Interviewer: What surface does this minibinder cover on its target, a DUF3293 domain-containing protein from Pseudoroseomonas?

Target: MHSACTPFLEIYRATLYHVTNPPYCLTIRLDGRRHPGLDRLLGRHGARRAVFITAWNPWSRAAGLAANRRAQARLRARLREAPGLRVLRGFGAWPEAPEKGEESLLALGLDAEAGAALGRAFRQNAVVVLRRGAPAALLCLR

Starting binder: MTAKELLKKLAKKYPGFGEIKAYVFYDYGKYTFILEGVYNLSKSFDTEEELKAFIEEYVEKNFPKK

In silico complex, binder last:
Amino acid sequence: MHSACTPFLEIYRATLYHVTNPPYCLTIRLDGRRHPGLDRLLGRHGARRAVFITAWNPWSRAAGLAANRRAQARLRARLREAPGLRVLRGFGAWPEAPEKGEESLLALGLDAEAGAALGRAFRQNAVVVLRRGAPAALLCLR
Amino acid sequence: MTAKELLKKLAKKYPGFGEIKAYVFYDYGKYTFILEGVYNLSKSFDTEEELKAFIEEYVEKNFPKK
């Protein structure tokens, strides 16, 4: 199997997907384990699913801060137009490059298919999909 | 002093730092510091002492005092 994700899989799997939206601050990892704090967060919002997504750095190529923030604002606006979604701030961080983090969003209530469509529209190679009671999973978009 | 109290103290001493969104939290066995904006920094540590030491050193080196 060959996909646009393949060159980046090690990085994506090592990346820490932080939720940075007080009072909800936690870290999502692609480690095959449930995260009880994440399950409680989802439950409190009546959500069975969520997607961790960014518009930063299309195709995993560095872009300027202003361009990244404009793209992120467009993504945030698209998510807030959808009824029933709750959008929390996040931050993706690869430990091997601690000063190359990406502002991100956790969309509570967004299912994997809709998350994939948004990720493709914002030129992303992958999104992280979440389901209450299950480990986080990487979803390659192309 | 907690890492959150340290952030408040440093925000007063270094006005540039105080204008940027910063987070400290404990989760999943790690203490994490995040500094947004042009820094895009995230560092995680096993202990709160290590976290606080890093934050003090980083802010002192990268931000002018009041």

Designer: It lies across the target's strands, including H18, T20, L26 and F91, and reaches loops around target H35 and P98. All structures and binding effects here are computed estimates, which experiments would have to confirm. Each variant is built on the running best and compared with it, and only improvements carry forward.

Interviewer: What happens to binding with D to S at position 27, in the binder's first strand?

Designer: It likely goes down. Aspartate packs against target L26 and hydrogen-bonds to target H35 and the T27 backbone. Serine loses these anchors, and the binder settles differently, with serine against target F91.

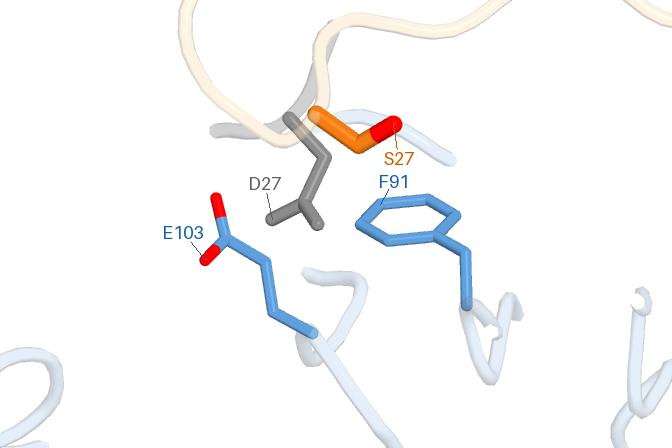
D to S at 27 near target F91 and E103, with the old binder overlaid on the new pose (old side chain gray, new orange, target residues blue). Dashes in these pictures mark polar contacts in a single prediction; some don't hold up in repeat predictions, and the text doesn't count them.

Interviewer: Does Y to R at position 23, on that strand, bind more tightly?

Designer: No, less tightly, as predicted. Tyrosine rests on target T20 and P22 and hydrogen-bonds to target R89. Arginine keeps only P22, and probably suits a positive neighbor poorly.

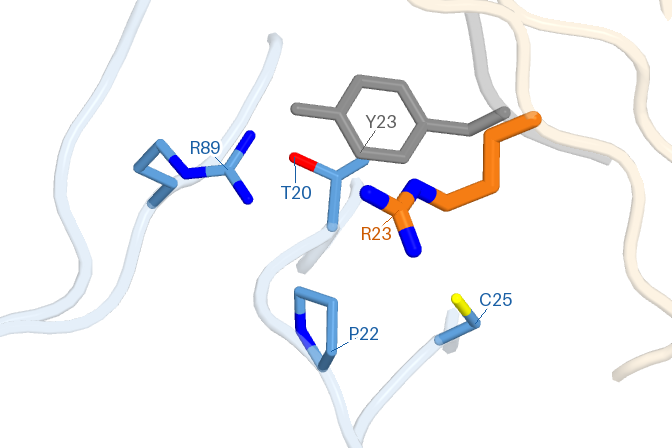
Y to R at 23, with target T20, P22 and R89.

Interviewer: Verdict on Y to K at loop position 28?

Designer: Predicted beneficial, making it the running best. Tyrosine touches target R29, D31 and H35, hydrogen-bonding to D31, while lysine touches only H35. Those contacts don't explain the gain.

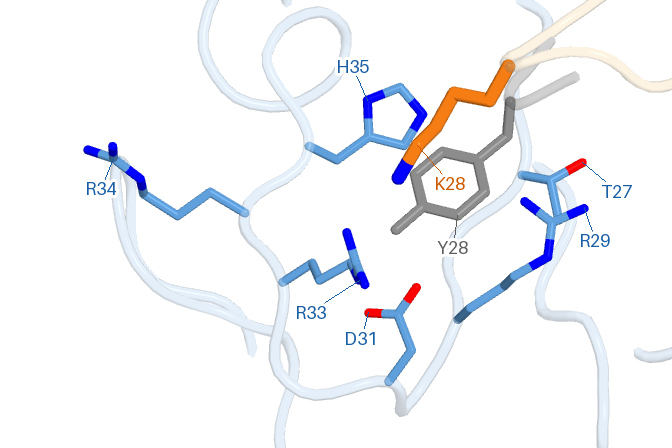
Y to K at 28, with target R29, D31 and H35.

Interviewer: With N to M at loop position 40, is binding tightened or loosened?

Designer: Tightened in the model, so it carries forward. Methionine keeps asparagine's contacts with target W56 and G101, including the backbone hydrogen bond to G101, and adds F91, E102 and E103. Its longer, nonpolar side chain probably fills this aromatic patch better. Binder G37 also gains a backbone hydrogen bond to target R69.

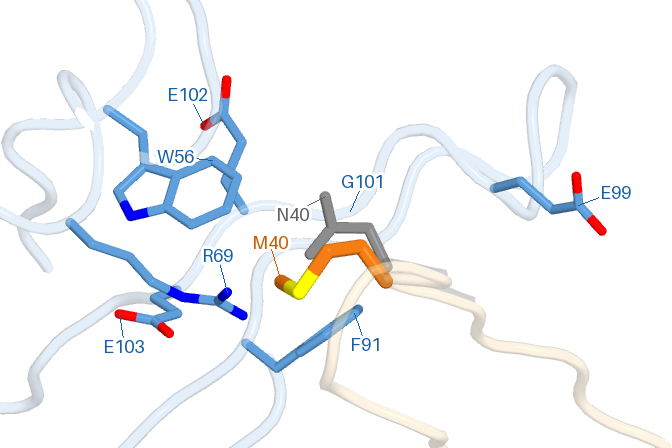
N to M at 40, with target W56, F91 and G101.

Interviewer: What does Y to E at position 23 do?

Designer: Binding likely drops sharply, and no reliable pose emerges. Glutamate might complement target R89, but presumably cannot replace the ring covering target T20 and P22.

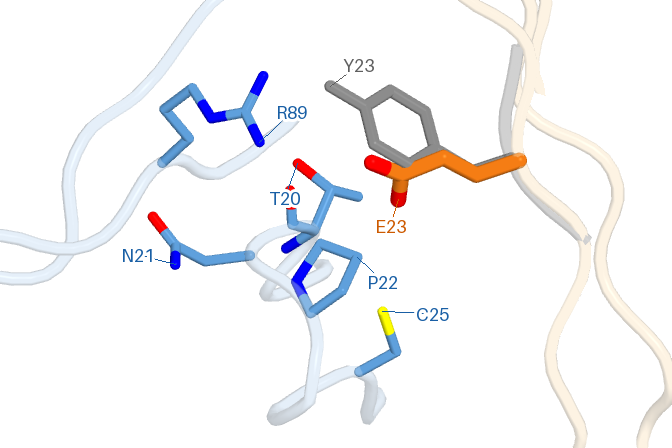
Y to E at 23, overlaid on the earlier pose near target T20, P22 and R89.

Interviewer: Does E to R at loop position 36 bind more tightly?

Designer: No, about as tightly by prediction, so it isn't kept. Glutamate touches target F91 and faces the like-charged E103. Arginine salt-bridges to E103 and hydrogen-bonds to target T20 and the G90 backbone. But it presses against positive target R89, and binder Y23 and Y58 lose their hydrogen bonds to target R89 and E99. The gains and losses may cancel.

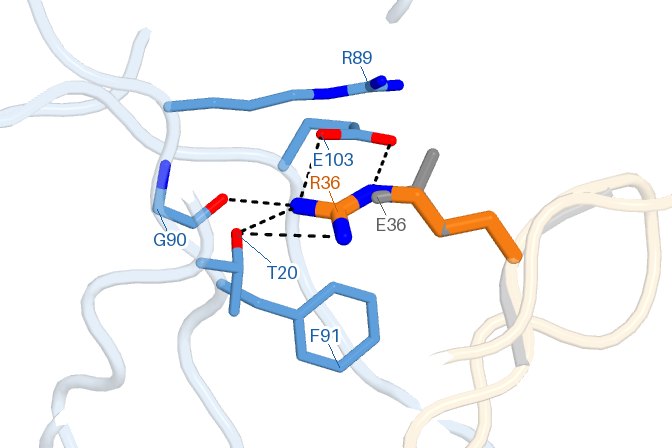
E to R at 36, with target T20, R89 and E103.

Interviewer: Verdict on K to H at position 28?

Designer: Strongly detrimental, in the prediction. Both touch target H35. Binder Y58 loses its bond to target E99, but that hardly explains so large a drop.

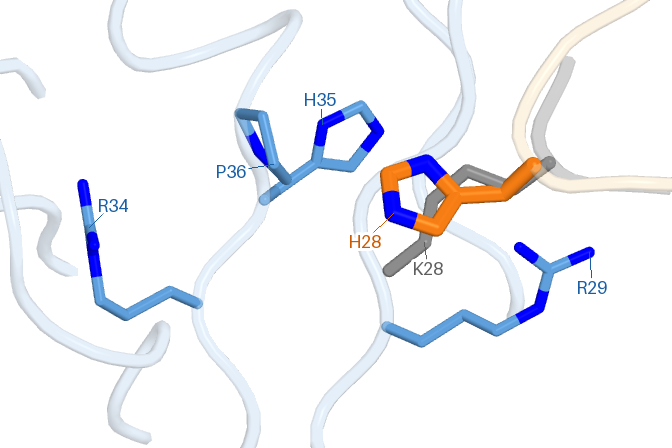
K to H at 28, with target R34 and H35.

Interviewer: With Y to W at 26 and S to N at 42, both in strands, is binding tightened or loosened?

Designer: Greatly loosened, the model suggests, with no dependable placement. Tyrosine only grazes target C25, while serine hydrogen-bonds to target H18 and pairs backbones with P98. Both replacements are bulkier, and either could disturb the fit.

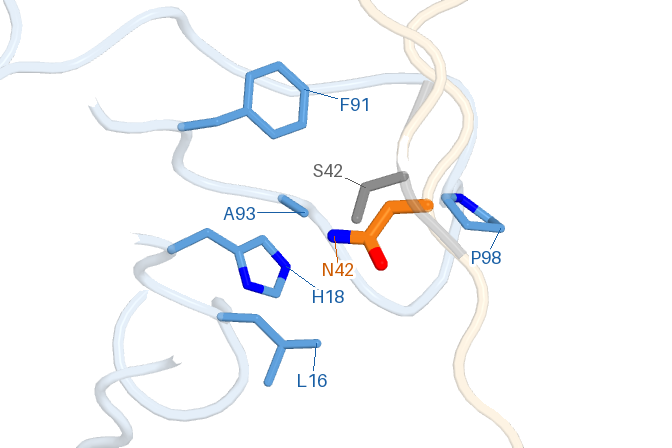
S to N at 42, with target H18, F91 and P98.

Interviewer: What happens with Y to F at 23 and K to E at 43, in the third strand?

Designer: Binding likely falls steeply. Phenylalanine keeps the packing and adds target C25, but lacks the hydroxyl that bonds to R89. Glutamate touches target P98 as lysine does, but brings negative charge toward an acidic loop. Binder S42 also loses its bond to target H18. Neither substitution can be singled out.

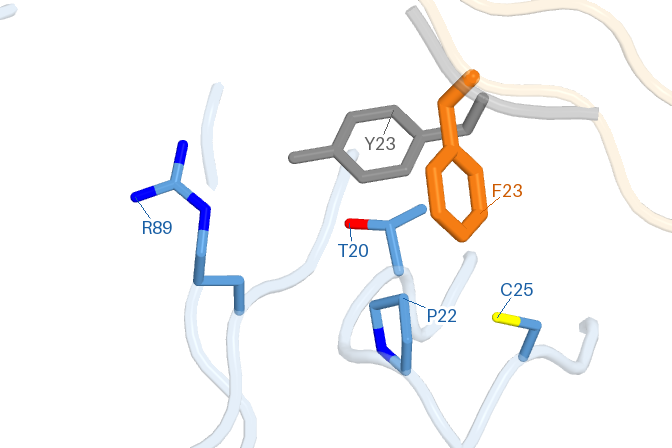
Y to F at 23, with target T20, P22 and C25.

Interviewer: Does F to L at 25 with L to E at 41, both in strands, bind more tightly?

Designer: No, predicted binding is far weaker and the pose is uncertain. Phenylalanine covers target H18, C25 and L26, and leucine 41 covers target P98 and E99. Shrinking the ring or putting an acid beside E99 could each be costly.

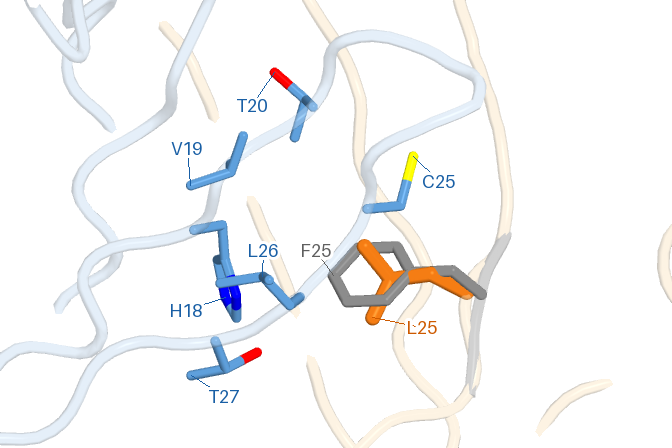
F to L at 25, overlaid on the earlier pose near target H18, C25 and L26.

Interviewer: Verdict on G to S at loop position 37 with L to D at 41?

Designer: Predicted to be very detrimental, with no convincing pose. Serine may restrict the glycine loop that bonds to target R69, or aspartate may repel target E99.

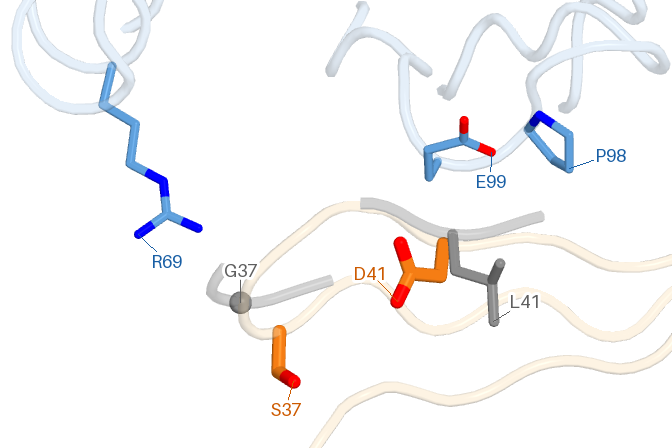
G to S at 37 and L to D at 41, with target R69, P98 and E99.

Interviewer: Do Y to F at 23 and Y to I at 58, in the third helix, tighten or loosen binding?

Designer: They loosen it, as modelled. Phenylalanine retains only target P22, and isoleucine drifts out of contact, giving up tyrosine's hydrogen bond to target E99. Either loss may contribute.

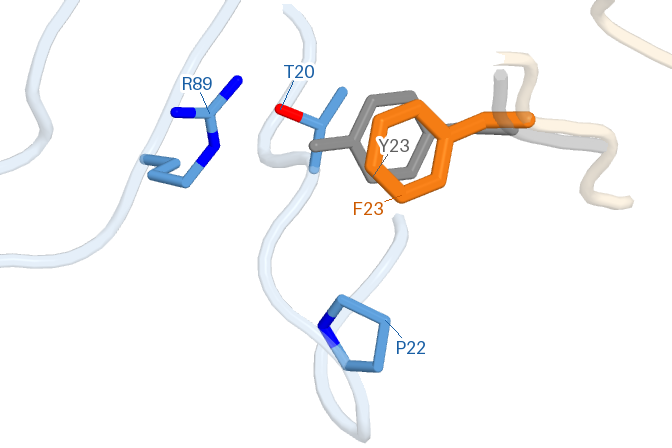
Y to F at 23, with target T20, P22 and R89.

Interviewer: What happens with Y to K at loop position 39?

Designer: Binding likely decreases. Tyrosine only brushes target E99, and lysine makes no lasting contact. Yet binder M40 loses its G101 backbone bond and its packing on target E102 and E103, so tyrosine may support this loop's shape.

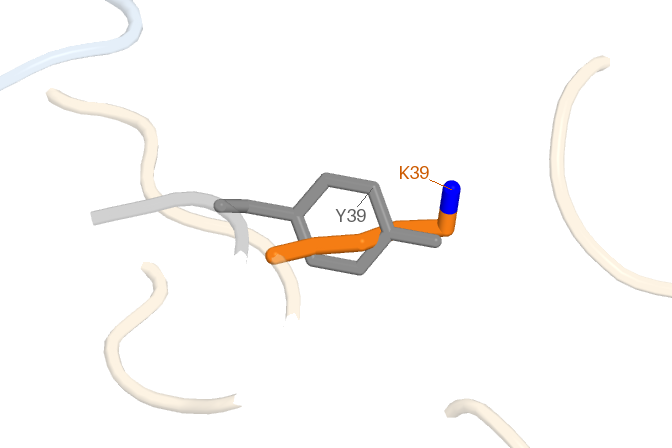
Y to K at 39, with no target residue close enough to draw.

Interviewer: Does G to D at position 37 bind more tightly?

Designer: No, the prediction is weaker. Aspartate keeps the backbone bond to target R69 and adds a salt bridge to it, while binder Y58 loses target E99. Perhaps glycine's backbone freedom is worth more than a charge pair.

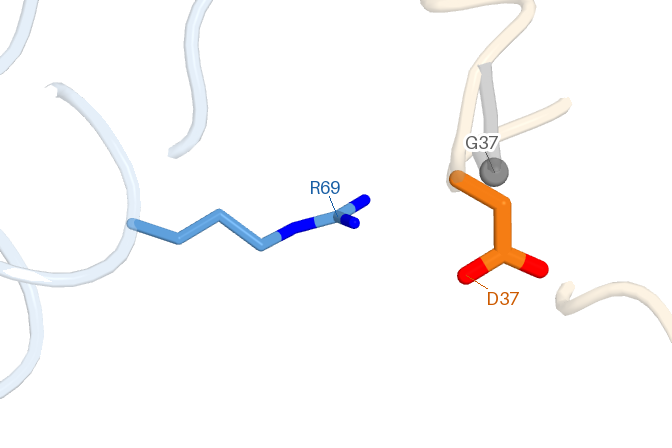
G to D at 37, with target R69.

Interviewer: Verdict on K to R at 28 together with E to R at 36?

Designer: Predicted beneficial, and both join the running best. Arginine 28 touches target H35 just as lysine does. Arginine 36 repeats its earlier trade, including the salt bridge to target E103, and binder T32 meets target H18. Since the substitution at 36 is neutral alone, arginine 28 seems to tip the balance, though the contacts don't show how.

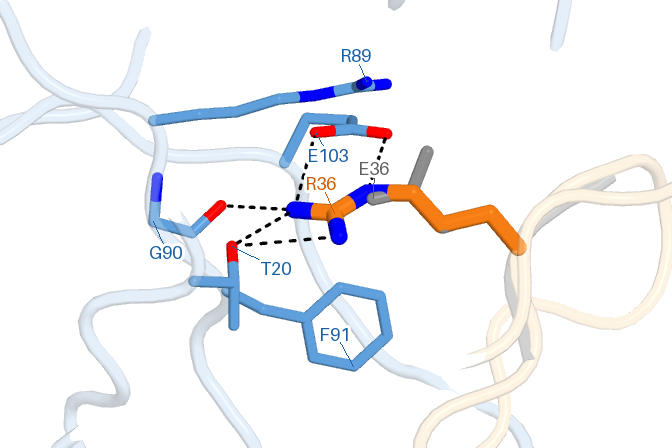
E to R at 36, with target T20, G90 and E103.

Interviewer: With I to M at position 34, in the second strand, is binding tightened or loosened?

Designer: Much loosened, by the look of the model. Methionine keeps target H18 and F91 and adds T20, but binder T32 loses target H18 and binder G37 loses target R69. Branched isoleucine may hold the strand and its neighbors in place better.

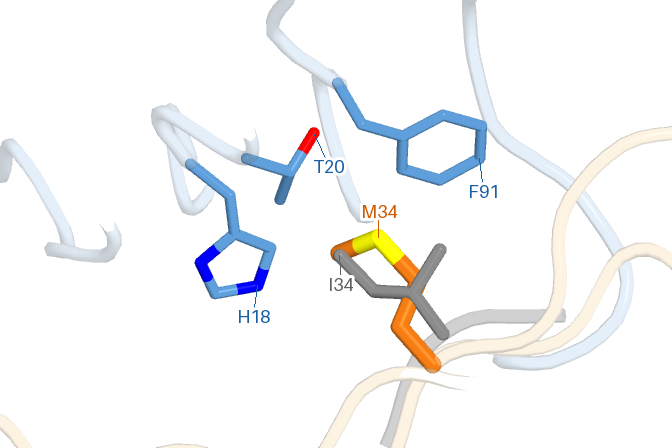
I to M at 34, with target H18, T20 and F91.

Interviewer: What happens with D to E at position 27?

Designer: Binding likely goes far down. Glutamate preserves the charge and the contacts with target L26 and T27, but misses target H35, as serine does. Binder F25 and T32 also leave target H18. Aspartate's exact reach seems to matter.

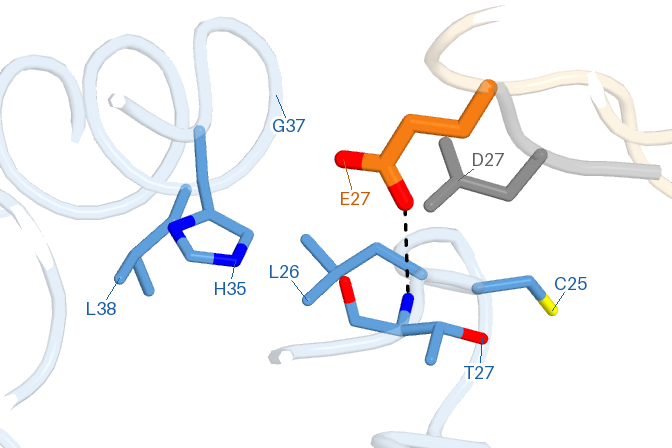
D to E at 27, with target L26, T27 and H35.

Interviewer: Does L to H at position 41 bind more tightly?

Designer: No, much less tightly by prediction. Histidine keeps target P98 but loses E99, and the binder's bond to target R69 disappears too. Leucine's nonpolar shape probably fits this loop better than polar replacements do.

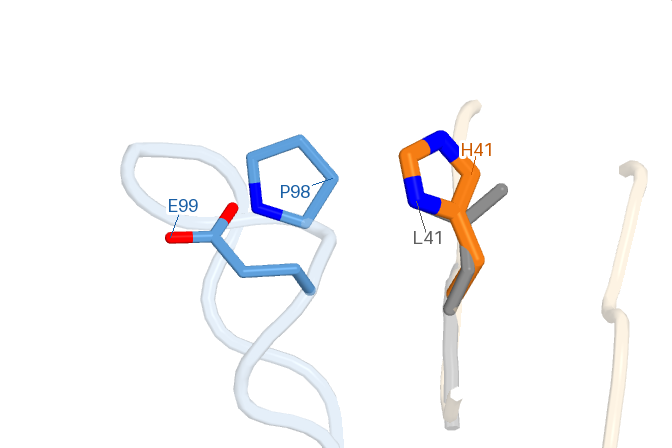
L to H at 41, with target P98 and E99.

Interviewer: Verdict on R to F at 28 with T to Y at 32, in the second strand?

Designer: Predicted highly detrimental. Phenylalanine trades target H35 for R33 and P36. Tyrosine keeps threonine's contact with target H18, adds T27 and hydrogen-bonds to R29. However, binder F25 loses target H18 and binder R36 loses its bond to target G90. Either ring might displace established contacts.

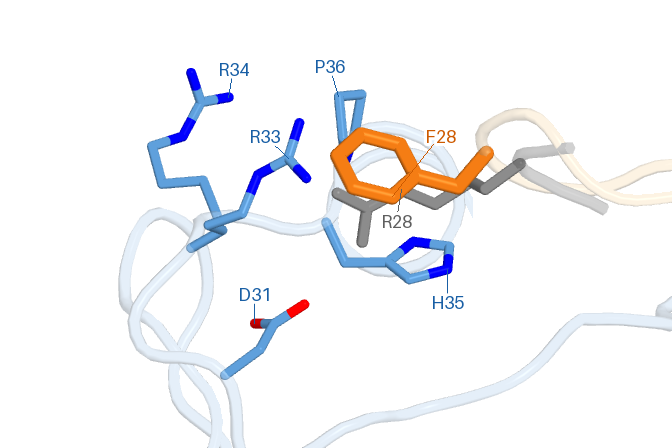
R to F at 28, with target R33, H35 and P36.

Interviewer: Which design comes out best overall?

Designer: The one with R28, R36 and M40, predicted to bind far better than the start, with a confidently modelled interface.

Final binder: MTAKELLKKLAKKYPGFGEIKAYVFYDRGKYTFILRGVYMLSKSFDTEEELKAFIEEYVEKNFPKK

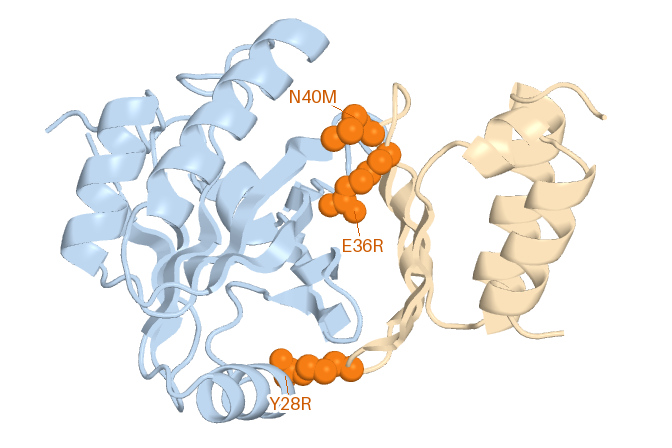
The final complex, with the target pale blue, the binder pale orange and changed side chains as orange spheres.

Interviewer: So what does this target want from a binder?

Designer: The predictions favor tyrosine at 23 over target T20 and P22, short acidic D27 beside target H35, branched I34 over target H18 and F91, methionine at 40 against target W56 and F91, and leucine at 41 on target P98. They prefer a flexible, positive side chain at 28, with arginine there paired with arginine at 36 near target E103. Binder G37 and Y39 seem to support the loop. Binder F25 and S42 also sit at the heart of the interface, though they change only in paired substitutions.

Avoid charges at 23, rings at 28 and polar residues at 41. Be wary, too, of judging a substitution by its own new contacts, since an added salt bridge or extra packing can come with weaker predicted binding.